# Reading a helical interface on a histidine kinase, one substitution at a time

The target is a histidine kinase, a member of a family of signalling enzymes; the sequence used here may be just one domain of it. The binder is a minibinder of 76 residues. Both the structures and the outcomes below are computed, not measured, so an experiment could disagree with any of them.

Target sequence: MNTQSRAEAQFSIALESIQGKRRIERVLEAANALLDRYAEQSESTERLRIVFELVRRNLTDRVAVAYDGLDLGPAGLLDLAESDGESGDVVFHCEIHGPDGKSGTLTAVYREPGSLGLTGGEWLAAMRLLAGISGLGVGGHVQCQR

Starting design: DSDEEIIREAKSVIERLEKVIAKGKATPESIEEIEKALEIVKEAARKSSDKKPLFSLLKKLIRVYFKLLRQVEQQQ

Co-folded model of the target and the binder:
Amino acid sequence: MNTQSRAEAQFSIALESIQGKRRIERVLEAANALLDRYAEQSESTERLRIVFELVRRNLTDRVAVAYDGLDLGPAGLLDLAESDGESGDVVFHCEIHGPDGKSGTLTAVYREPGSLGLTGGEWLAAMRLLAGISGLGVGGHVQCQR
Amino acid sequence: DSDEEIIREAKSVIERLEKVIAKGKATPESIEEIEKALEIVKEAARKSSDKKPLFSLLKKLIRVYFKLLRQVEQQQ
């Protein structure tokens, strides 16, 4: 039935919009939590641990951070994503530059928007914001390749 | 002073873009504007000894940014 099928399509579109709004609120909650916890914490590695936990909880569990002795998440995540050429994977990778020549990386991989309701573009924007805030946490800058 | 001017300008941007969002008229140029404001406030927060008002602005700018992104995407 065209009318029932059309109504089902409209409901699906509305549900996807609602799910997208809920995921954006989770991104906002992650950013807010990061900024609030930065007021409480002084150590760079602890600030990056907070970023890792917030990304893992809210955006993707396929996330890895390496910086100044901190080494969180699955080893070789970037290499696996590049070698597999995974269809639908969106890869975020950036270098973290801290004081005294210290450097590290943040890598995250997201499989298409369906599971979170975020588009790849929205997800990359969220990752760039959290990574930029990570640069605030190490007293330096973040340079993202994507 | 420098931070107060940045705060005033960021608040003006937020107010204007919230009106754009309310009217449903977000454009890619609106996104470029909020991205520039985010970078300016982020840099000020990195340098400032009093980060709290700048962090408060960052939270508002981030909310406006994602509302703009959602709106522009829905138009395409």
């Amino acid at each position: 039935m065209n009318t029932q099928s059309r109504a089902e399509a409209q409901f699906s579109i509305a549900l996807e919009s609602i799910q997208g709004k809920r995921r954006i609120e989770r991104v906002l909650e992650a950013a807010n939590a990061l900024l609030d916890r930065y007021a409480e914490q002084s150590e760079s590695t602890e600030r990056l641990r907070i970023v890792f936990e917030l990304v893992r909880r809210n955006l993707t569990d396929r996330v890895a951070v390496a910086y100044d002795g901190l080494d969180l998440g699955p080893a070789g995540l970037l290499d696996l994503a590049e070698s597999d050429g995974e269809s639908g994977d969106v890869v975020f990778h950036c270098e973290i530059h801290g004081p005294d020549g210290k450097s590290g990386t943040l890598t995250a991989v997201y499989r298409e928007p369906g599971s979170l309701g975020l588009t790849g573009g929205e997800w990359l924007a969220a990752m760039r914001l959290l990574a930029g805030i990570s640069g605030l946490g190490v007293g330096g800058h973040v340079q993202c390749q994507r | 002073d420098s931070d107060e001017e940045i705060i005033r300008e960021a608040k003006s941007v937020i107010e204007r873009l919230e009106k754009v969002i309310a009217k449903g008229k977000a454009t890619p140029e609106s996104i470029e504007e909020i991205e520039k404001a985010l970078e300016i406030v982020k840099e000020a927060a990195r340098k400032s000894s009093d980060k709290k008002p700048l962090f408060s602005l960052l939270k508002k700018l981030i909310r406006v940014y994602f509302k703009l992104l959602r709106q522009v995407e829905q138009q395409q």

The binder's helix 3 does most of the work. In its middle, I62 and F66 lie against a greasy patch on the target's helices, with I62 on L28 and L129, and F66 on I24, V27, A125, A126 and L129. Y65 packs beside them on A125 and L129. Earlier in the helix, F55, L58 and K59 meet the target's L35, and K59 also pairs with D36. Charged residues continue the contact: R63 with E25, and R70 with E122. Near the end, E73 hydrogen-bonds to T119 but sits close to E122, which is also negative. Helix 2 adds R46, resting on H141.

Each trial changes one or two residues of the best design so far, called the template here. A substitution is kept only if the result is predicted to be better. Try to answer each question before reading on.

## The edge of helix 2 and the middle of helix 3

The first trial makes two substitutions together, K42N and I62Y. K42, on helix 2, only grazes the target's G132 and L136, while I62 packs on L28 and L129. Assuming this double variant were built, would it beat the template at binding the target?

Most likely, yes, and by a large predicted margin, so both substitutions are carried forward. N42 still only grazes G132 and L136, and Y62 keeps L129. New contacts appear elsewhere: the binder's E35 pairs with R128, K52 packs on A39, and R70 hydrogen-bonds to S17. These may explain the gain, but the trial can't say which substitution brings it.

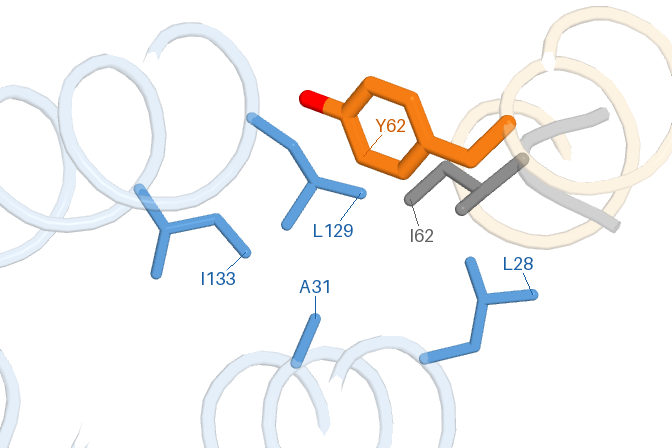
Close-up of I62Y, with the old side chain in gray, the new one in orange and the target's L28, A31, L129 and I133 in blue. Throughout, dashed lines are the polar contacts of just the one model drawn; the text follows the consensus of the predictions, so the two can differ.

## The face of helix 3 that meets the greasy patch

Next comes Y65K. In the template, Y65 packs on A125 and hydrogen-bonds to R128. True or false: the Y65K variant binds the target less tightly than the template does?

True; the predicted loss is large, and the template stays as it was. The model no longer places residue 65 confidently against the target. A likely reason is charge: lysine gives up the aromatic ring and brings a positive charge towards R128, which is positive too.

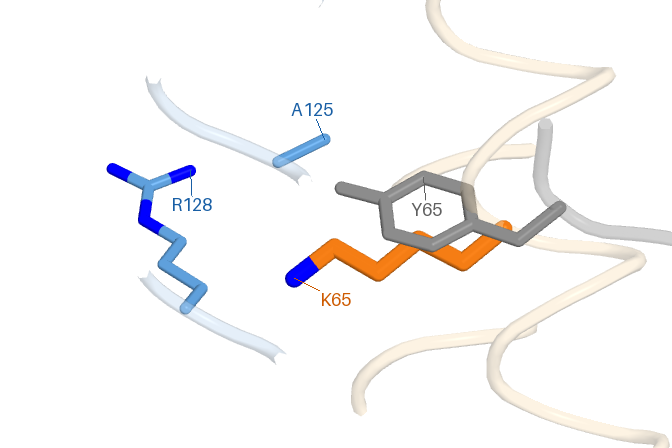
Close-up of Y65K beside the target's A125 and R128.

One position along, F66 packs on I24, L28, A125, A126 and L129. Predict the outcome of F66L on complex formation with the target.

Complex formation is predicted to be strongly disfavoured, so F66 stays. No reliable contact is modelled for L66. Leucine is hydrophobic too, so greasiness alone doesn't seem to be enough; its smaller side chain may fill this patch poorly.

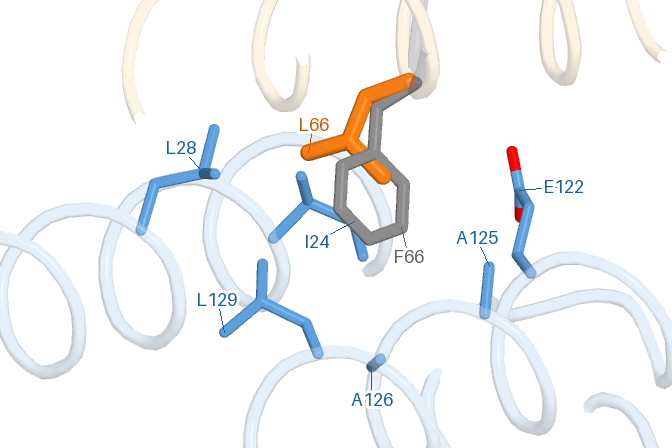
Close-up of F66L, the variant laid onto the earlier design's pose, with the target's I24, L28, E122, A125, A126 and L129.

L58 sits two turns earlier and lightly touches L35 and L136. Is the L58K variant worse at binding than the template?

Yes, far worse by prediction, and L58 is kept. K58 has no confidently modelled contact. The neighbours here are hydrophobic, and a charged lysine probably pays a price for sitting among them.

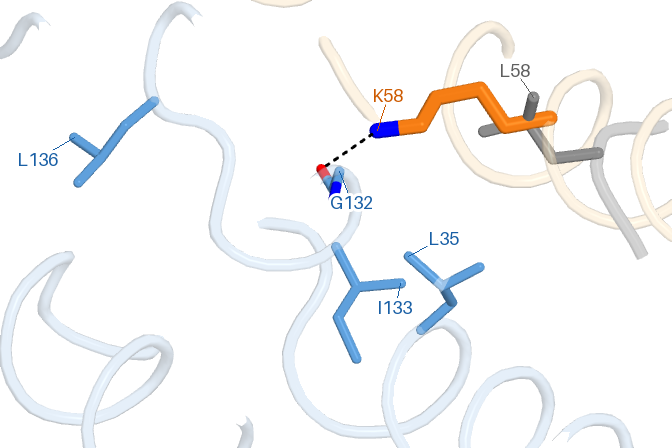
Close-up of L58K near the target's L35, G132, I133 and L136.

Back at position 66, the template still has phenylalanine on I24, L28, A125, A126 and L129. Does F66M undermine what the template already does well against the target?

Yes, it is expected to undermine it badly, and the template is unchanged. M66 keeps only A125. Nearby, R70 loses its hydrogen bond to S17 and comes close to K21, another positive charge. The lost packing is the likeliest cost.

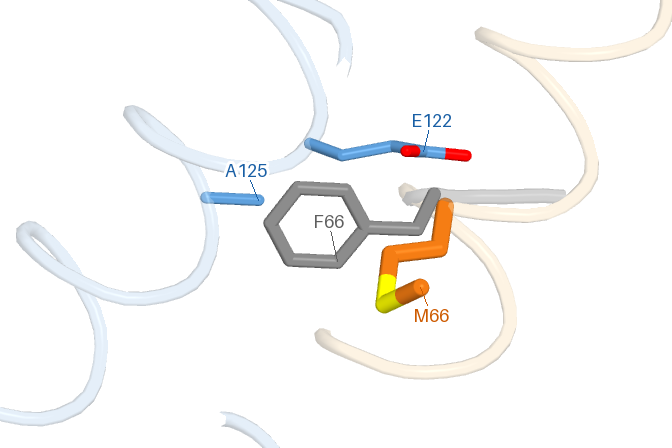
Close-up of F66M, the old binder laid onto the new pose, with the target's E122 and A125.

## From the middle of helix 3 towards its end

This trial pairs Y62E with E73K. Y62 packs on L129, and E73 packs on T119. True or false: together, these substitutions make the binder a weaker binder of the target?

True; it is predicted to become much weaker, and neither substitution is kept. Neither new side chain has a confident place at the interface. An acid beside L129 is a plausible problem, but since the two changes came together, the blame can't be divided.

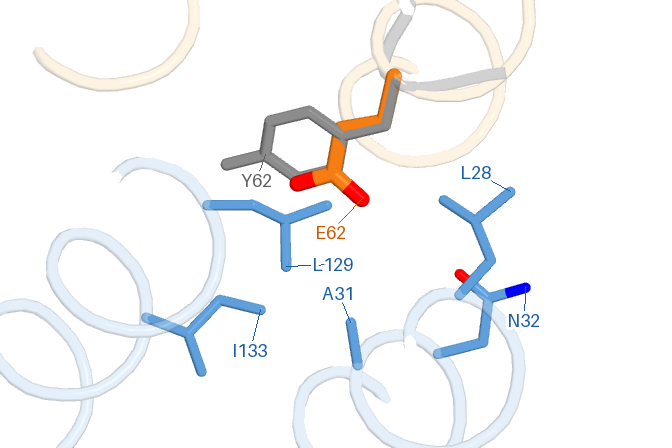
Close-up of Y62E, the variant laid onto the earlier design's pose, with the target's L28, A31, N32, L129 and I133.

L69 lies between those two positions and lightly touches G121 and A125. If the L69V variant were built, would it beat the template at binding the target?

Most likely, yes, again by a large predicted margin, and V69 joins the template. V69 packs on E122 and A125. Further away, R46 now packs on G139 and L58 on L35. A smaller side chain may let the two surfaces settle closer here.

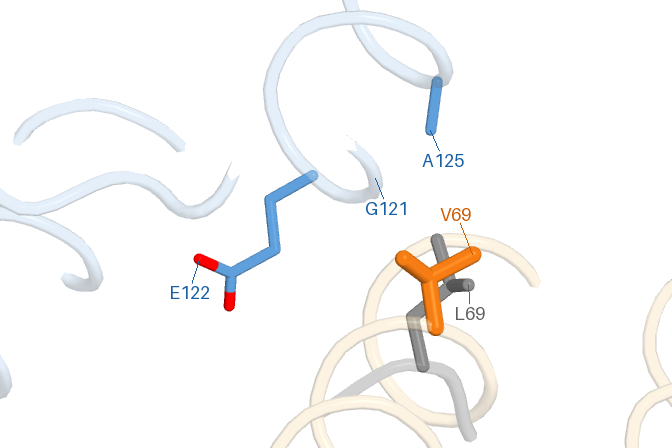
Close-up of L69V against the target's G121, E122 and A125.

## Helix 2 and the start of helix 3

N42, which arrived in the first trial, grazes L136. True or false: the N42R variant binds the target less tightly than the template does?

True, and the predicted drop is large; N42 stays. Yet R42 packs on G132, so it gains contact while the design loses ground. Local contacts don't explain that, though a bulky positive charge beside hydrophobic L136 may be unwelcome.

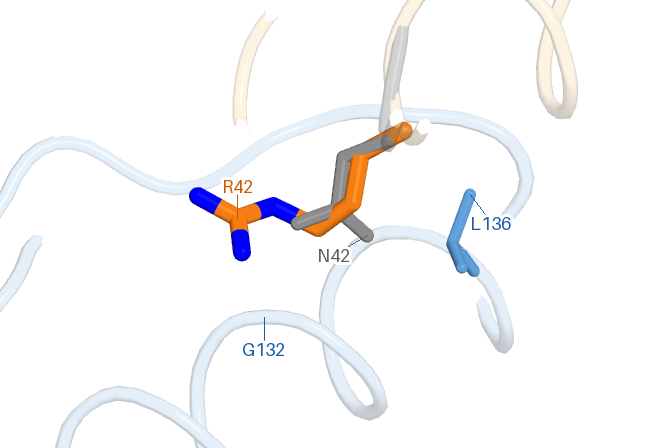
Close-up of N42R near the target's G132 and L136.

K52, near the start of helix 3, packs on A39. Predict the outcome of K52L on complex formation.

It is predicted to leave complex formation about as it was, so the template keeps its lysine. L52 packs on A39 just as K52 does. Either side chain seems able to cover this small alanine, with no sign that the charge is needed.

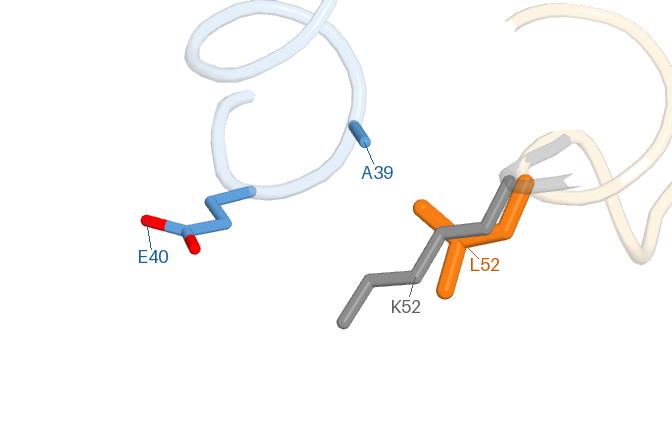
Close-up of K52L beside the target's A39 and E40.

## The charged flank

R63 forms a salt bridge with the target's E25. Is the R63W variant worse at binding than the template?

Yes, much worse by prediction, and R63 is retained. W63 packs on E25 and L28, but it can't replace the salt bridge because it carries no charge. Contacts from R46 to G139 and G140, and from L58 to L35, also disappear.

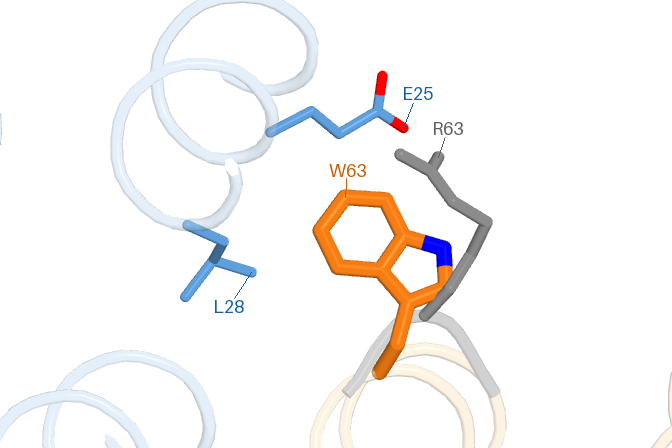
Close-up of R63W with the target's E25 and L28.

R46, on helix 2, packs on G139 and G140. Does R46L undermine what the template already does well?

Yes, severely, according to the prediction, so the arginine remains. L46 keeps both glycines and adds L136, and N42 packs on L136 as well. Against that, F55 loses A39 and L58 loses L35. The contacts don't clearly account for so large a drop.

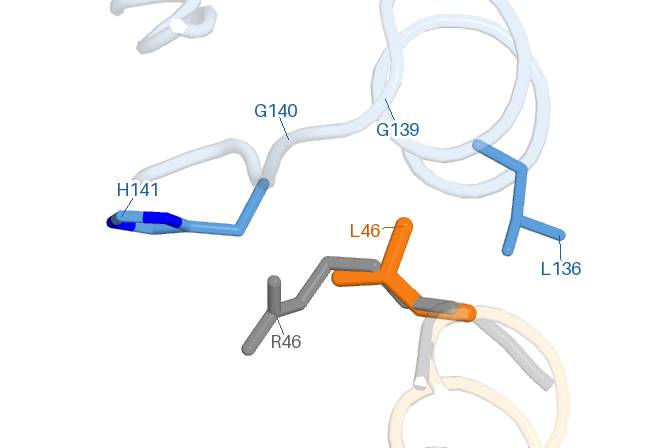
Close-up of R46L with the target's L136, G139, G140 and H141.

## Position 66 against the greasy patch

F66 still packs on I24, L28, A125, A126 and L129. True or false: F66K makes the binder a weaker binder of the target?

True; it is predicted to become far weaker, and F66 stays. K66 has no confident contact. A positive charge is a poor match for such a hydrophobic patch.

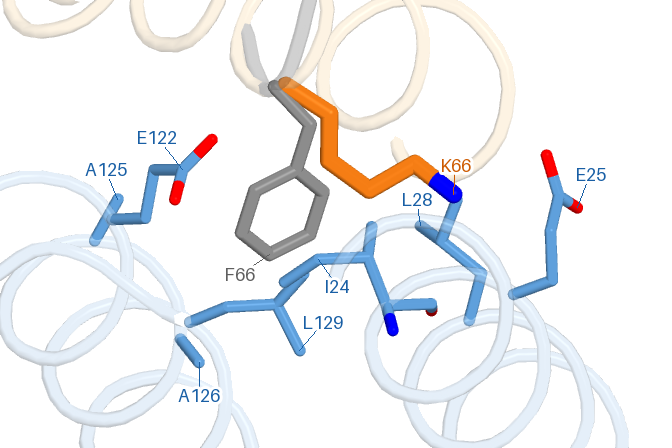
Close-up of F66K, the variant laid onto the earlier design's pose, with the target's I24, E25, L28, E122, A125, A126 and L129.

F66M now comes up again, on a template that differs from the earlier one only by V69 in place of L69. The old phenylalanine contacts are the same. Would this variant, if built, beat the template?

Most likely, yes; the predicted gain is plain, and M66 is carried forward. This time M66 packs on I24, A125, A126 and L129. Y62 gains A31 and R63 gains L28, while L58 loses L35. The same substitution changes its verdict with its neighbour, perhaps because the smaller V69 leaves room for methionine.

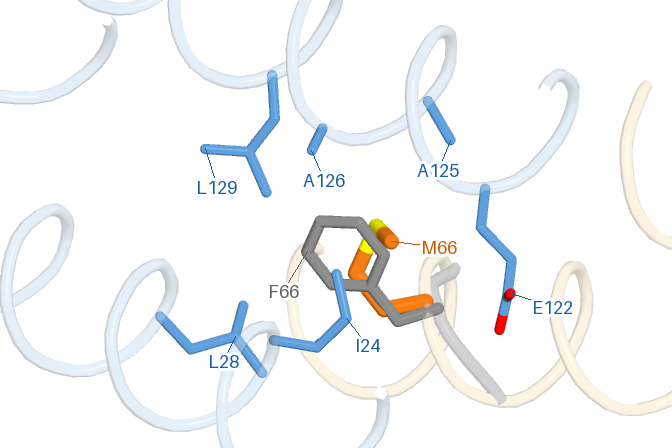
Close-up of F66M with the target's I24, L28, E122, A125, A126 and L129.

## The start of helix 3, and its middle

Two neighbours change together here: K51G and K52M. K51 grazes E43, and K52 packs on A39. True or false: this variant binds less tightly than the template does?

True, with a large predicted loss, so both lysines stay. Neither new residue is placed with confidence. Glycine removes K51's charge near acidic E43, which may matter. K52L made little difference on an earlier template, but M52 was never tried alone, so the cause remains open.

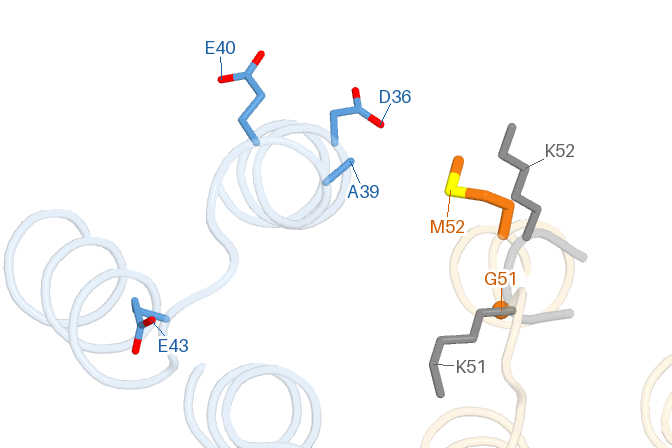
Close-up of K52M and K51G with the target's D36, A39, E40 and E43.

Y62 now packs on A31, L35, L129 and I133. Predict the outcome of Y62F on complex formation.

Complex formation is predicted to be disfavoured, plainly though not drastically, and Y62 stays. F62 keeps L35, L129 and I133 but loses A31, and both K52 and F55 lose A39. Only the hydroxyl group has gone, so that polar group probably contributes something the ring alone doesn't.

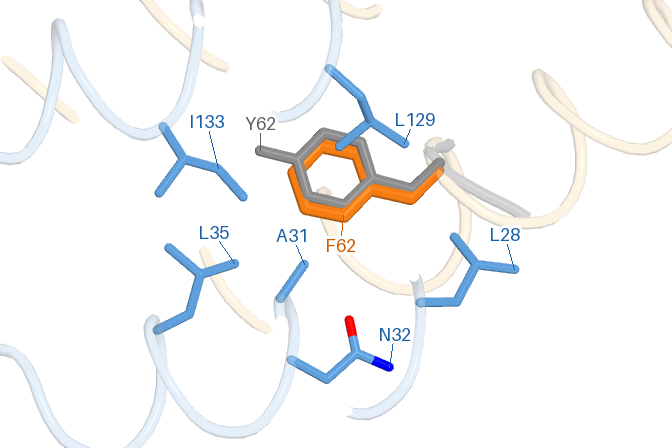
Close-up of Y62F with the target's L28, A31, N32, L35, L129 and I133.

L58 again grazes L35 and L136. Is the L58I variant worse at binding than the template?

Yes, far worse by prediction, and L58 is kept. The whole pose shifts. I58 packs on I133, N42 on G132 and F55 on N32, and R46's side chain hydrogen-bonds to the backbone of G132. In exchange, R46 loses G139 and G140, and K52 loses A39. Isoleucine is as hydrophobic as leucine but differently shaped, and that may be what this spot won't accept.

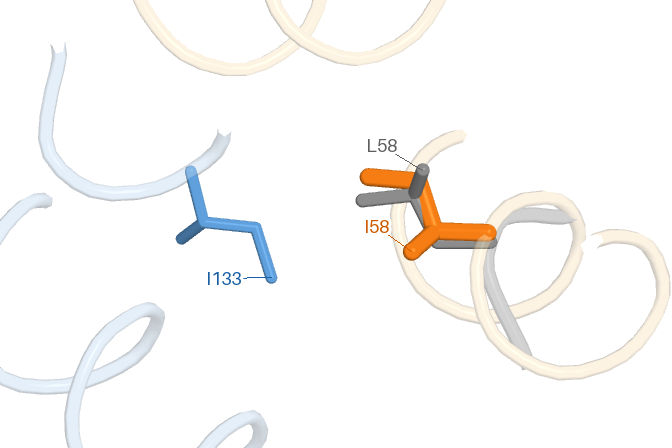
Close-up of L58I, the old binder laid onto the new pose, with the target's I133.

## The best design

The overall best is the template carrying K42N, I62Y, L69V and F66M, predicted to bind far better than the starting design.

Best design: DSDEEIIREAKSVIERLEKVIAKGKATPESIEEIEKALEIVNEAARKSSDKKPLFSLLKKLYRVYMKLVRQVEQQQ

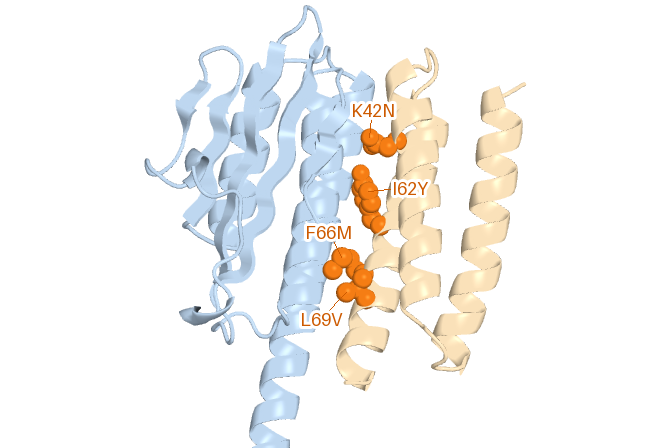
The whole complex, target in pale blue and binder in pale orange, with the side chains that differ from the start shown as orange spheres.

## What this target wants from a binder

The predictions favor a helix that lays a hydrophobic stripe against I24, A125, A126 and L129, framed by well-placed charges. Position 66 wants a large hydrophobic side chain: phenylalanine serves beside L69, methionine does better beside V69, and leucine and lysine fare badly in the templates where they were tried. Position 69 favors compact valine over leucine. Position 62 favors tyrosine over phenylalanine, so an aromatic ring with a hydroxyl suits it. Position 65 favors tyrosine over lysine, and position 58 favors leucine over both lysine and isoleucine.

Around the stripe, R63 is worth keeping for its salt bridge with E25, and R46 for reasons the contacts leave unclear. N42 is better left small and uncharged than made arginine. Position 52 tolerates lysine or leucine. F55, K59 and R70 also make modelled contacts, including K59 with D36 and R70 with E122, but they were never varied, so their importance is untested.

What to avoid, on these predictions, is a positive charge in the hydrophobic stripe or near R128, and the assumption that one greasy residue can stand in for another. A substitution that fails in one setting may also deserve another try once its neighbour has changed.